# Mutating a nanobody against an ArsR family regulator

The target is an ArsR family transcriptional regulator from Actinomycetes, possibly one domain of it: MDESHLLAVVNARHLVDDLQTIRRGWESKITARRNSAVHRVADLLIKHPVINAQLVSDQLHIAIGNVYRYLDPLVEARIIVELTDQGRNRAWRSPEVLSALDAFTERAGRRALFA

The starting binder is a 117-residue nanobody: EVQLVESGGGLVQPGGSLRLSCAASGGTISDFSVGWFRQAPGKEREFVAAITPRIDFTAYADSVKGRFTISADNSKNTAYLQMNSLKPEDTAVYYCAKGASDDSDDWGQGTLVTVSS

A model of the two together, with the target as the first chain:
Amino acid sequence: MDESHLLAVVNARHLVDDLQTIRRGWESKITARRNSAVHRVADLLIKHPVINAQLVSDQLHIAIGNVYRYLDPLVEARIIVELTDQGRNRAWRSPEVLSALDAFTERAGRRALFA
Amino acid sequence: EVQLVESGGGLVQPGGSLRLSCAASGGTISDFSVGWFRQAPGKEREFVAAITPRIDFTAYADSVKGRFTISADNSKNTAYLQMNSLKPEDTAVYYCAKGASDDSDDWGQGTLVTVSS
């Protein structure tokens, strides 16, 4: 394994650690009951930091009419922020997950650029 | 492999303050998350706080929120846990670890904090 492969592995481990830290931090911010689907939406955000109601419905097998109830606590906790858009194309993003991905990409891109 | 060394533990009165340090070597602290955990005698190790320095993200257990503050100083490659309004319940061996997971591969040796009259 050459140096560039080792650095890629180290950078990937850092991203995983960061995502785990973010998910743990959300536990103290979410006010919903332990068995609420709100927690499953939070888990989904780690993999899909930009979501809409259809994605949540499809991934979690939740009736689409119920999805908004599970997004509300996450908006209140500022875990997600709604994107500015028309009412029909509502989407939400996780600023913290996106920031972790940006930091990972910056490290990976910087090494590729200078290697 | 990251090496982590805790320091700053000691005996303190209830209501007092203490600052713990977690010095890192073998890696740059701004590149990974640092977690603090504690273990009281006869109890399971529990999460206290974590920081992801490059995105300025912090997390706290409910039992310490508002009393403890985690931070990092990149120039010293060190994370800090400022512990204020200490209670006897905070008595424990405090560990820092890479990441915020209970099953981290990289742990410090621990530093003892005793809060008693």

Every structure and outcome here is computed, not measured. Numbering runs sequentially along each chain, without an antibody scheme.

The nanobody sits on a helical face of the target. In CDR1, D31 and F32 meet target H14, and S33 hydrogen-bonds to target D18 and T21. In CDR2, T52 rests on target D18, while F57 covers target T21, I22, G25 and E96. In CDR3, A100 touches target T21 and R24, and K98 and D102 form salt bridges with target D17 and R24, respectively. Each mutant is compared with the parent sequence, meaning the best design so far.

## 1. F57N and S101T

With F57N and S101T included, the binder is predicted to underperform the parent sequence. No reliable pose emerges. Asparagine offers less packing surface than the F57 ring, whereas S101 only grazes target Q20 and R24, but the two effects cannot be separated.

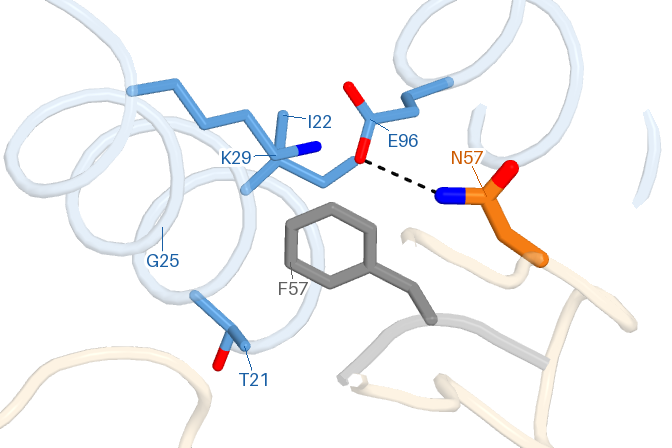
F57N beside target T21, I22, G25 and E96, with the old side chain gray, the new one orange and target residues blue. Each close-up shows one of several predicted models, with close polar atoms joined by dashes; the description keeps to bonds found in a majority of the models.

## 2. F57D

The F57D mutant versus the parent sequence: the mutant is predicted to bind more weakly. Its placement is uncertain. Trading a ring for a small charged group probably removes packing that this design needs around target T21 and I22.

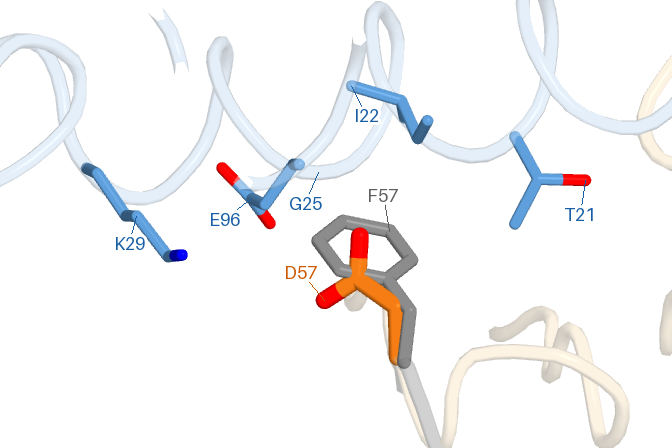
F57D with target T21, I22, G25 and E96.

## 3. F57Y and D105R

The affinity of the F57Y and D105R mutant is estimated to be lower than that of the parent sequence. Tyrosine keeps the ring, while arginine puts positive charge where D105 brushes target R13. Repulsion is plausible, though there is no trustworthy pose to show it.

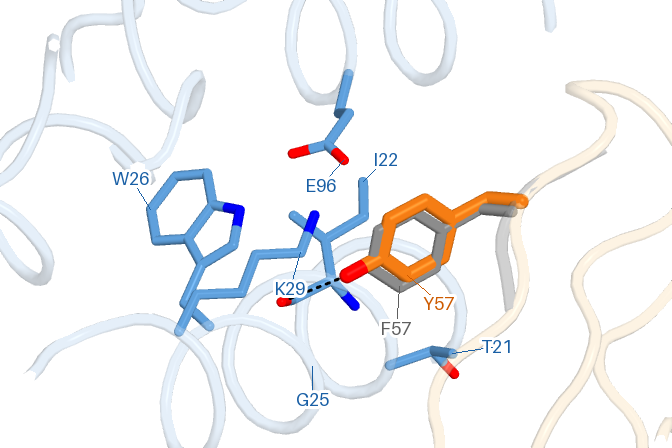
F57Y with target T21, I22, G25, W26 and E96.

## 4. F57Y

With F57Y alone, the binder is expected to track the parent sequence closely, and F57 stays. Tyrosine still lies against target T21, I22 and E96, though no longer G25. Elsewhere, binder Y60 gains a backbone hydrogen bond to target S28, and S33 loses its bond to target D18. This tolerance implicates D105R in the previous decline.

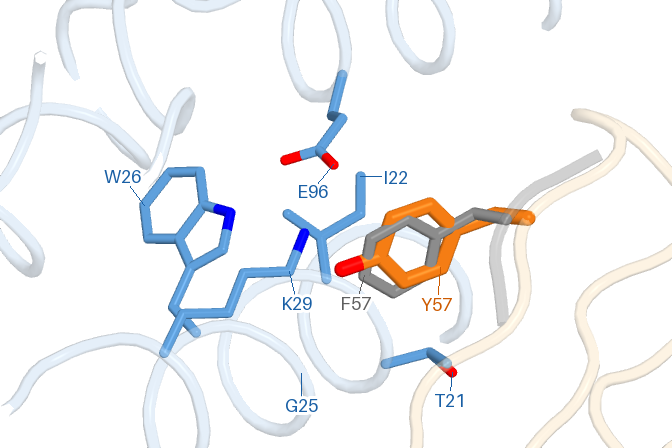
The single mutation F57Y beside target T21, I22, G25 and E96.

## 5. T52I and A100P

The T52I and A100P mutant versus the parent sequence: the mutant is predicted to bind far more tightly. Both mutations carry forward.

Where T52 touches only target D18, I52 also reaches T21 and I22, whose nonpolar groups suit isoleucine. Binder P100 keeps the backbone hydrogen bond to target R24 and shifts its packing from target T21 to D17 and Q20. Its ring may also stiffen CDR3. Binder D31 gains a salt bridge with target R111. Neither mutation is tested alone, so the credit belongs to the pair.

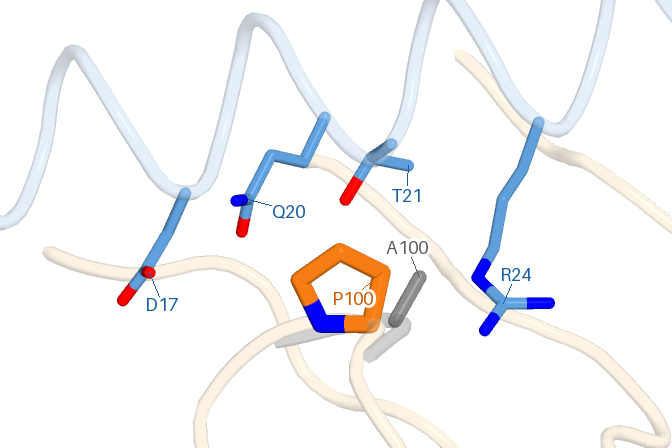
A100P with target D17, Q20, T21 and R24.

## 6. A59G

The A59G mutant's affinity is estimated to be close to that of the parent sequence, so A59 remains. Alanine only skims target T21, R24 and G25, and glycine skims just G25. Binder D31 loses its bonds to target H14 and R111 at no evident net cost, while D62 gains contact with target S28.

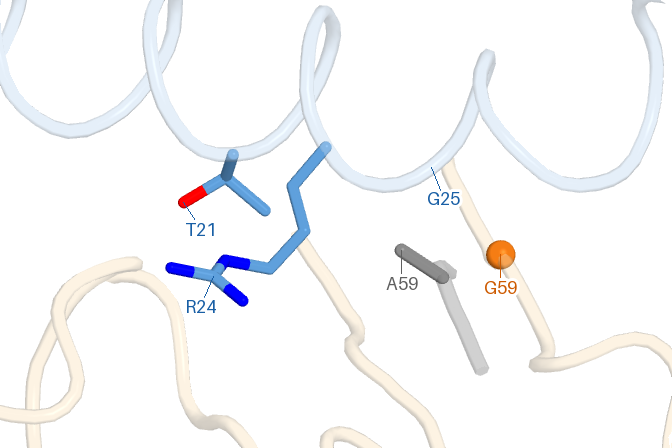
A59G with target T21, R24 and G25.

## 7. S33D and F57A

With S33D and F57A included, the binder is predicted to fall far below the parent sequence. It finds no convincing pose. S33, which hydrogen-bonds to target T21, becomes an acid near target D17 and D18, while position 57 loses its ring. Either change could contribute.

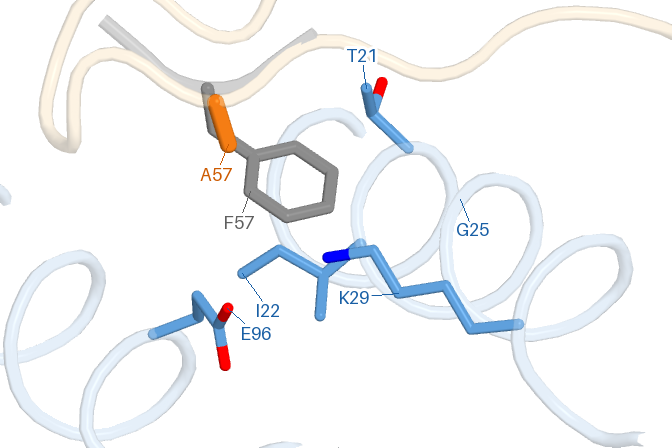
F57A laid onto the parent's pose, with target T21, I22, G25 and E96.

## 8. I52R and D105R

The I52R and D105R mutant versus the parent sequence: predicted binding is far weaker. The pose is unresolved. A long, charged arginine probably fits poorly where I52 nestles against target D18, T21 and I22. Binder D105 has no steady contact here, but its mutation is already suspect.

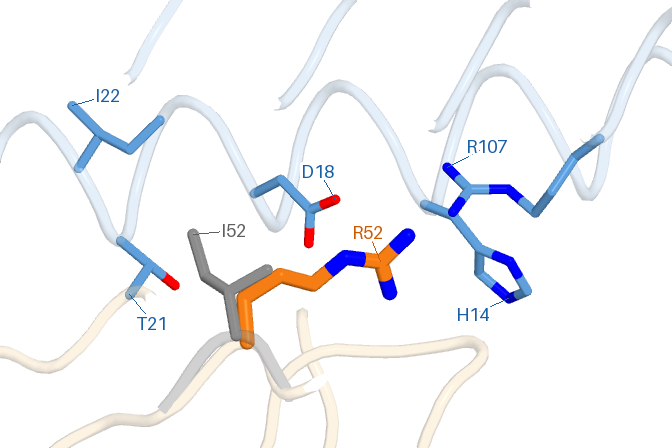
I52R laid onto the parent's pose, with target D18, T21, I22 and R107.

## 9. P100T

The P100T mutant's affinity is estimated to be far lower than that of the parent sequence. Proline rests on target D17 and Q20, with a backbone hydrogen bond to target R24, whereas threonine yields no dependable pose. Their sizes are similar, suggesting that proline's shape or backbone restraint matters.

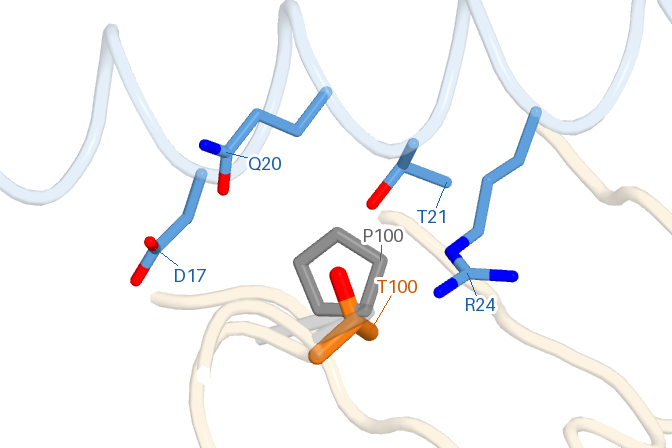
P100T laid onto the parent's pose, with target D17, Q20, T21 and R24.

## 10. P100S

With P100S included, the binder is expected to underperform the parent sequence by a wide margin. It cannot be placed reliably. Small, polar serine probably supplies neither proline's packing against target D17 and Q20 nor its rigidity.

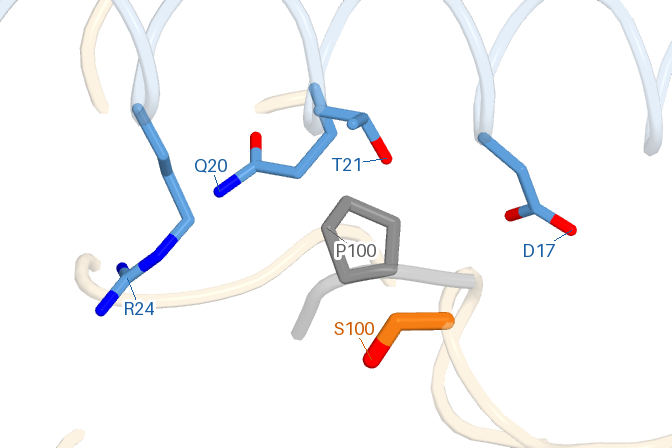
P100S with target D17, Q20, T21 and R24.

## 11. I52Y

The I52Y mutant versus the parent sequence: the mutant is modelled as binding far more weakly. No clear pose results. The space beside target D18, T21 and I22 seems to suit a compact aliphatic group, and tyrosine may be too bulky.

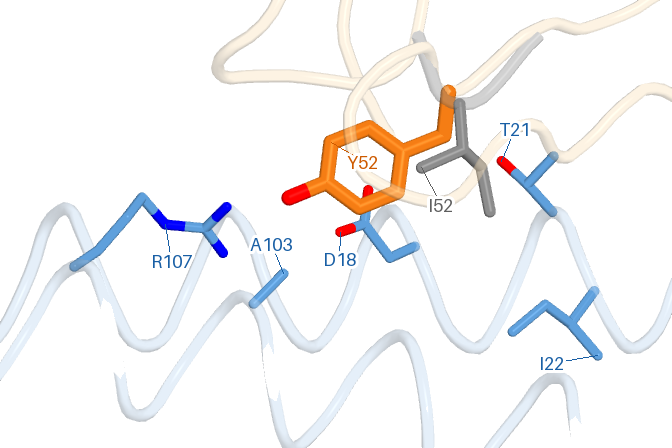
I52Y laid onto the parent's pose, with target D18, T21, I22 and A103.

## 12. F57N and K98H

The affinity of the F57N and K98H mutant is estimated to be below that of the parent sequence. N57 keeps target I22 and hydrogen-bonds to target E96, but gives up T21 and G25. H98 loses lysine's light touch on target D17. Weaker attraction to that acid may matter, though the contacts do not settle the cause.

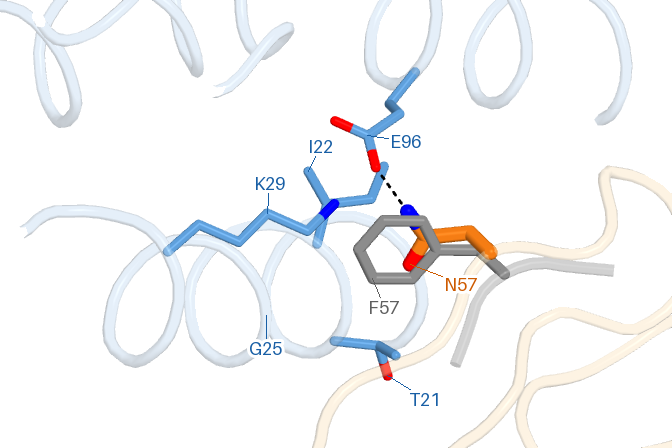
F57N with target T21, I22, G25 and E96.

## 13. D31S and P100Y

With D31S and P100Y included, the binder is predicted to trail far behind the parent sequence. S31 keeps the backbone hydrogen bond to target H14 but loses the salt bridge with target R111. Y100 leans on target Q20 and R24, without proline's D17 contact or backbone bond to R24. Losing proline may be enough, judging by mutants 9 and 10.

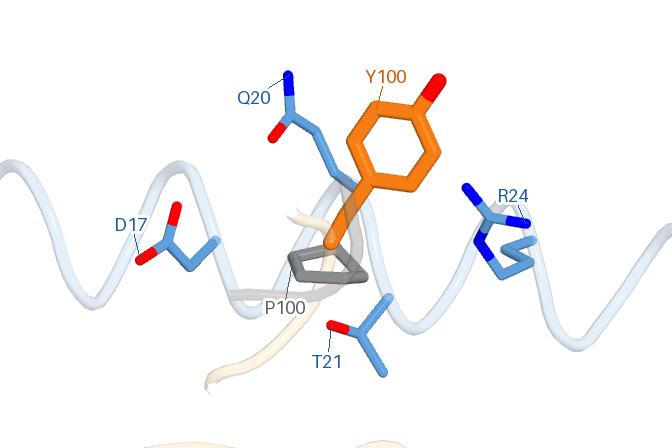
P100Y with target D17, Q20, T21 and R24.

## 14. F57Y and P100D

The F57Y and P100D mutant versus the parent sequence: computed binding is far weaker. Its pose is unreliable. F57Y is tolerated in the starting design, so suspicion falls on P100D, which removes proline and brings negative charge toward target D17.

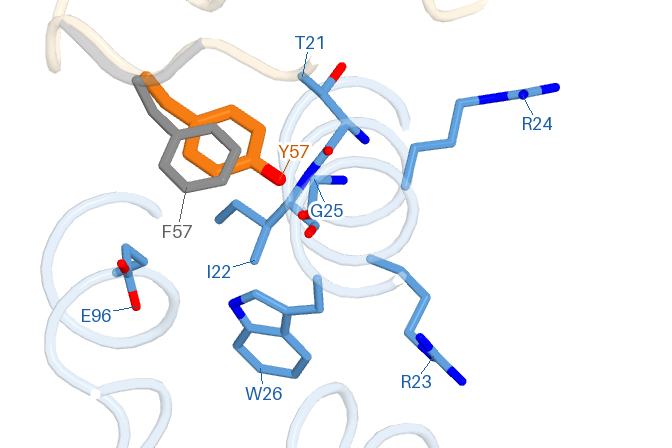
F57Y laid onto the parent's pose, with target T21, I22, G25 and E96.

## 15. F57D

The F57D mutant's affinity is now estimated to be higher than that of the parent sequence, and the mutation is kept. D57 gives up target T21, I22 and G25 and sits against the like-charged target E96, so its own contacts do not explain the gain.

The binder may instead settle differently, since D31, A59 and K65 gain packing against target R107, R24 and S28, respectively. Compare mutant 2: the same mutation has the opposite outcome, perhaps because I52 and P100 now anchor the interface and make the ring dispensable.

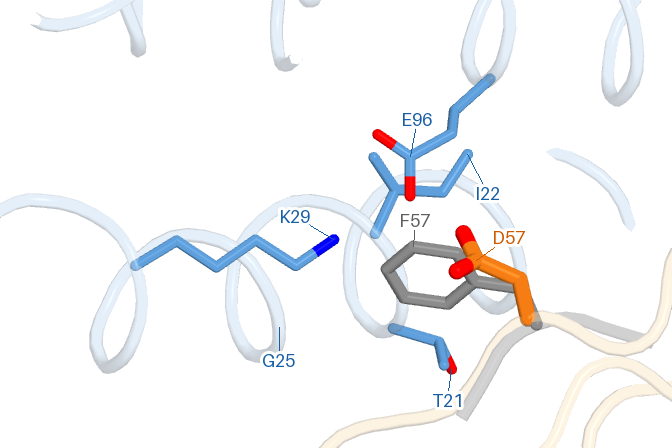
F57D beside target T21, I22, G25 and E96.

## 16. I52T and D57K

With I52T and D57K included, the binder is expected to do far worse than the parent sequence. Lysine could in principle pair with target E96, but no credible pose appears. Losing isoleucine's fit against target D18, T21 and I22 is a plausible cause, although D57K may share the blame.

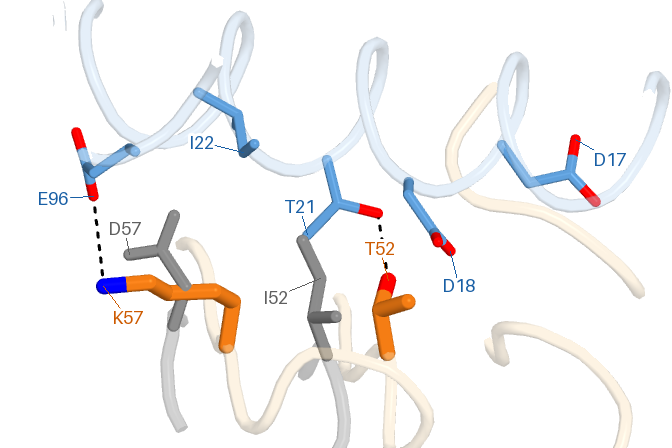
I52T and D57K with target D17, D18, T21, I22 and E96.

## 17. S33V and S104T

The S33V and S104T mutant versus the parent sequence: the mutant is predicted to bind far more weakly. Its position is uncertain. S33 touches target D17 and hydrogen-bonds to target D18 and T21, and valine has no hydroxyl to offer. S104 merely brushes target R13, making S33V the likelier cause.

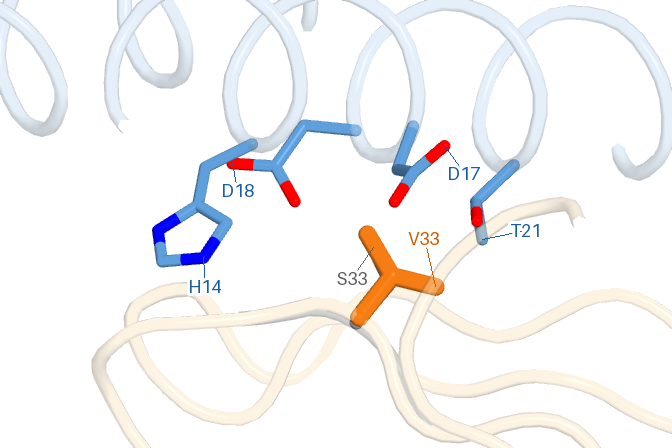
S33V laid onto the parent's pose, with target H14, D17, D18 and T21.

## 18. R54N and D57S

The affinity of the R54N and D57S mutant is estimated to exceed that of the parent sequence, and both mutations are adopted. S57 replaces an acid-to-acid encounter with a hydrogen bond to target E96. N54 scarcely reaches target A103 and loses arginine's salt bridge with target E106, but it also removes positive charge from beside target R107 and R110. Relief of repulsion may help at either site or both.

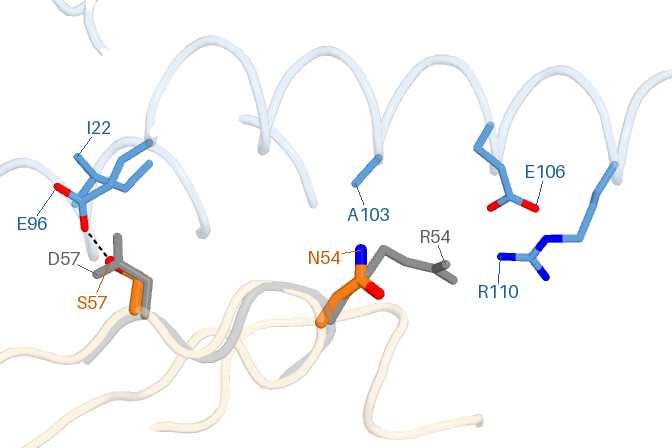
D57S and R54N with target I22, E96, A103, E106 and R110.

## 19. G99D and P100L

With G99D and P100L included, the binder is predicted to fall far short of the parent sequence. No firm pose emerges. G99D adds an acid where glycine grazes target D17, and P100L removes the ring lying on target D17, Q20 and T21. Either could disturb the loop.

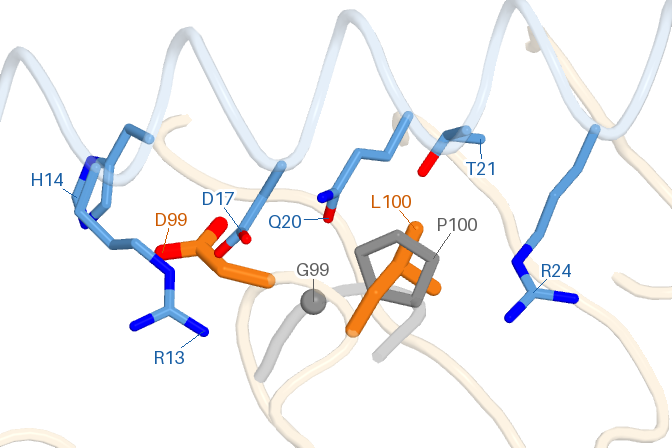
P100L and G99D laid onto the parent's pose, with target D17, Q20, T21 and R24.

## What this target wants from a binder

The best design is mutant 18, carrying T52I, R54N, F57S and A100P: EVQLVESGGGLVQPGGSLRLSCAASGGTISDFSVGWFRQAPGKEREFVAAIIPNIDSTAYADSVKGRFTISADNSKNTAYLQMNSLKPEDTAVYYCAKGPSDDSDDWGQGTLVTVSS

Its interface is confidently modelled, and its predicted binding is far better than that of the starting design.

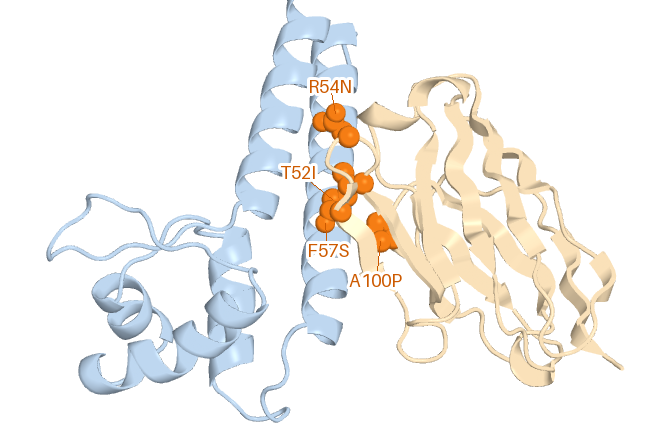
The final complex, with the target pale blue, the binder pale orange and side chains that differ from the start as orange spheres.

The predictions favor three binder residues gathered around target T21: a small hydrogen-bonding serine at 33, a compact hydrophobic isoleucine at 52 and proline at 100. Every mutant that replaces one of them fares far worse, although only positions 52 and 100 are tested singly. Around them, binder D31, F32 and K98 engage target H14, while F47 and A59 rest on target R24.

With that core present, the predictions favor neutral polar residues at binder positions 54 and 57, as a pair, near the target's charged R107, R110 and E96. They argue against bulk at 52, replacing proline at 100 and removing the ring at 57 before the core is in place. More tentatively, they disfavor arginine at 105 and new acids facing target D17 and D18.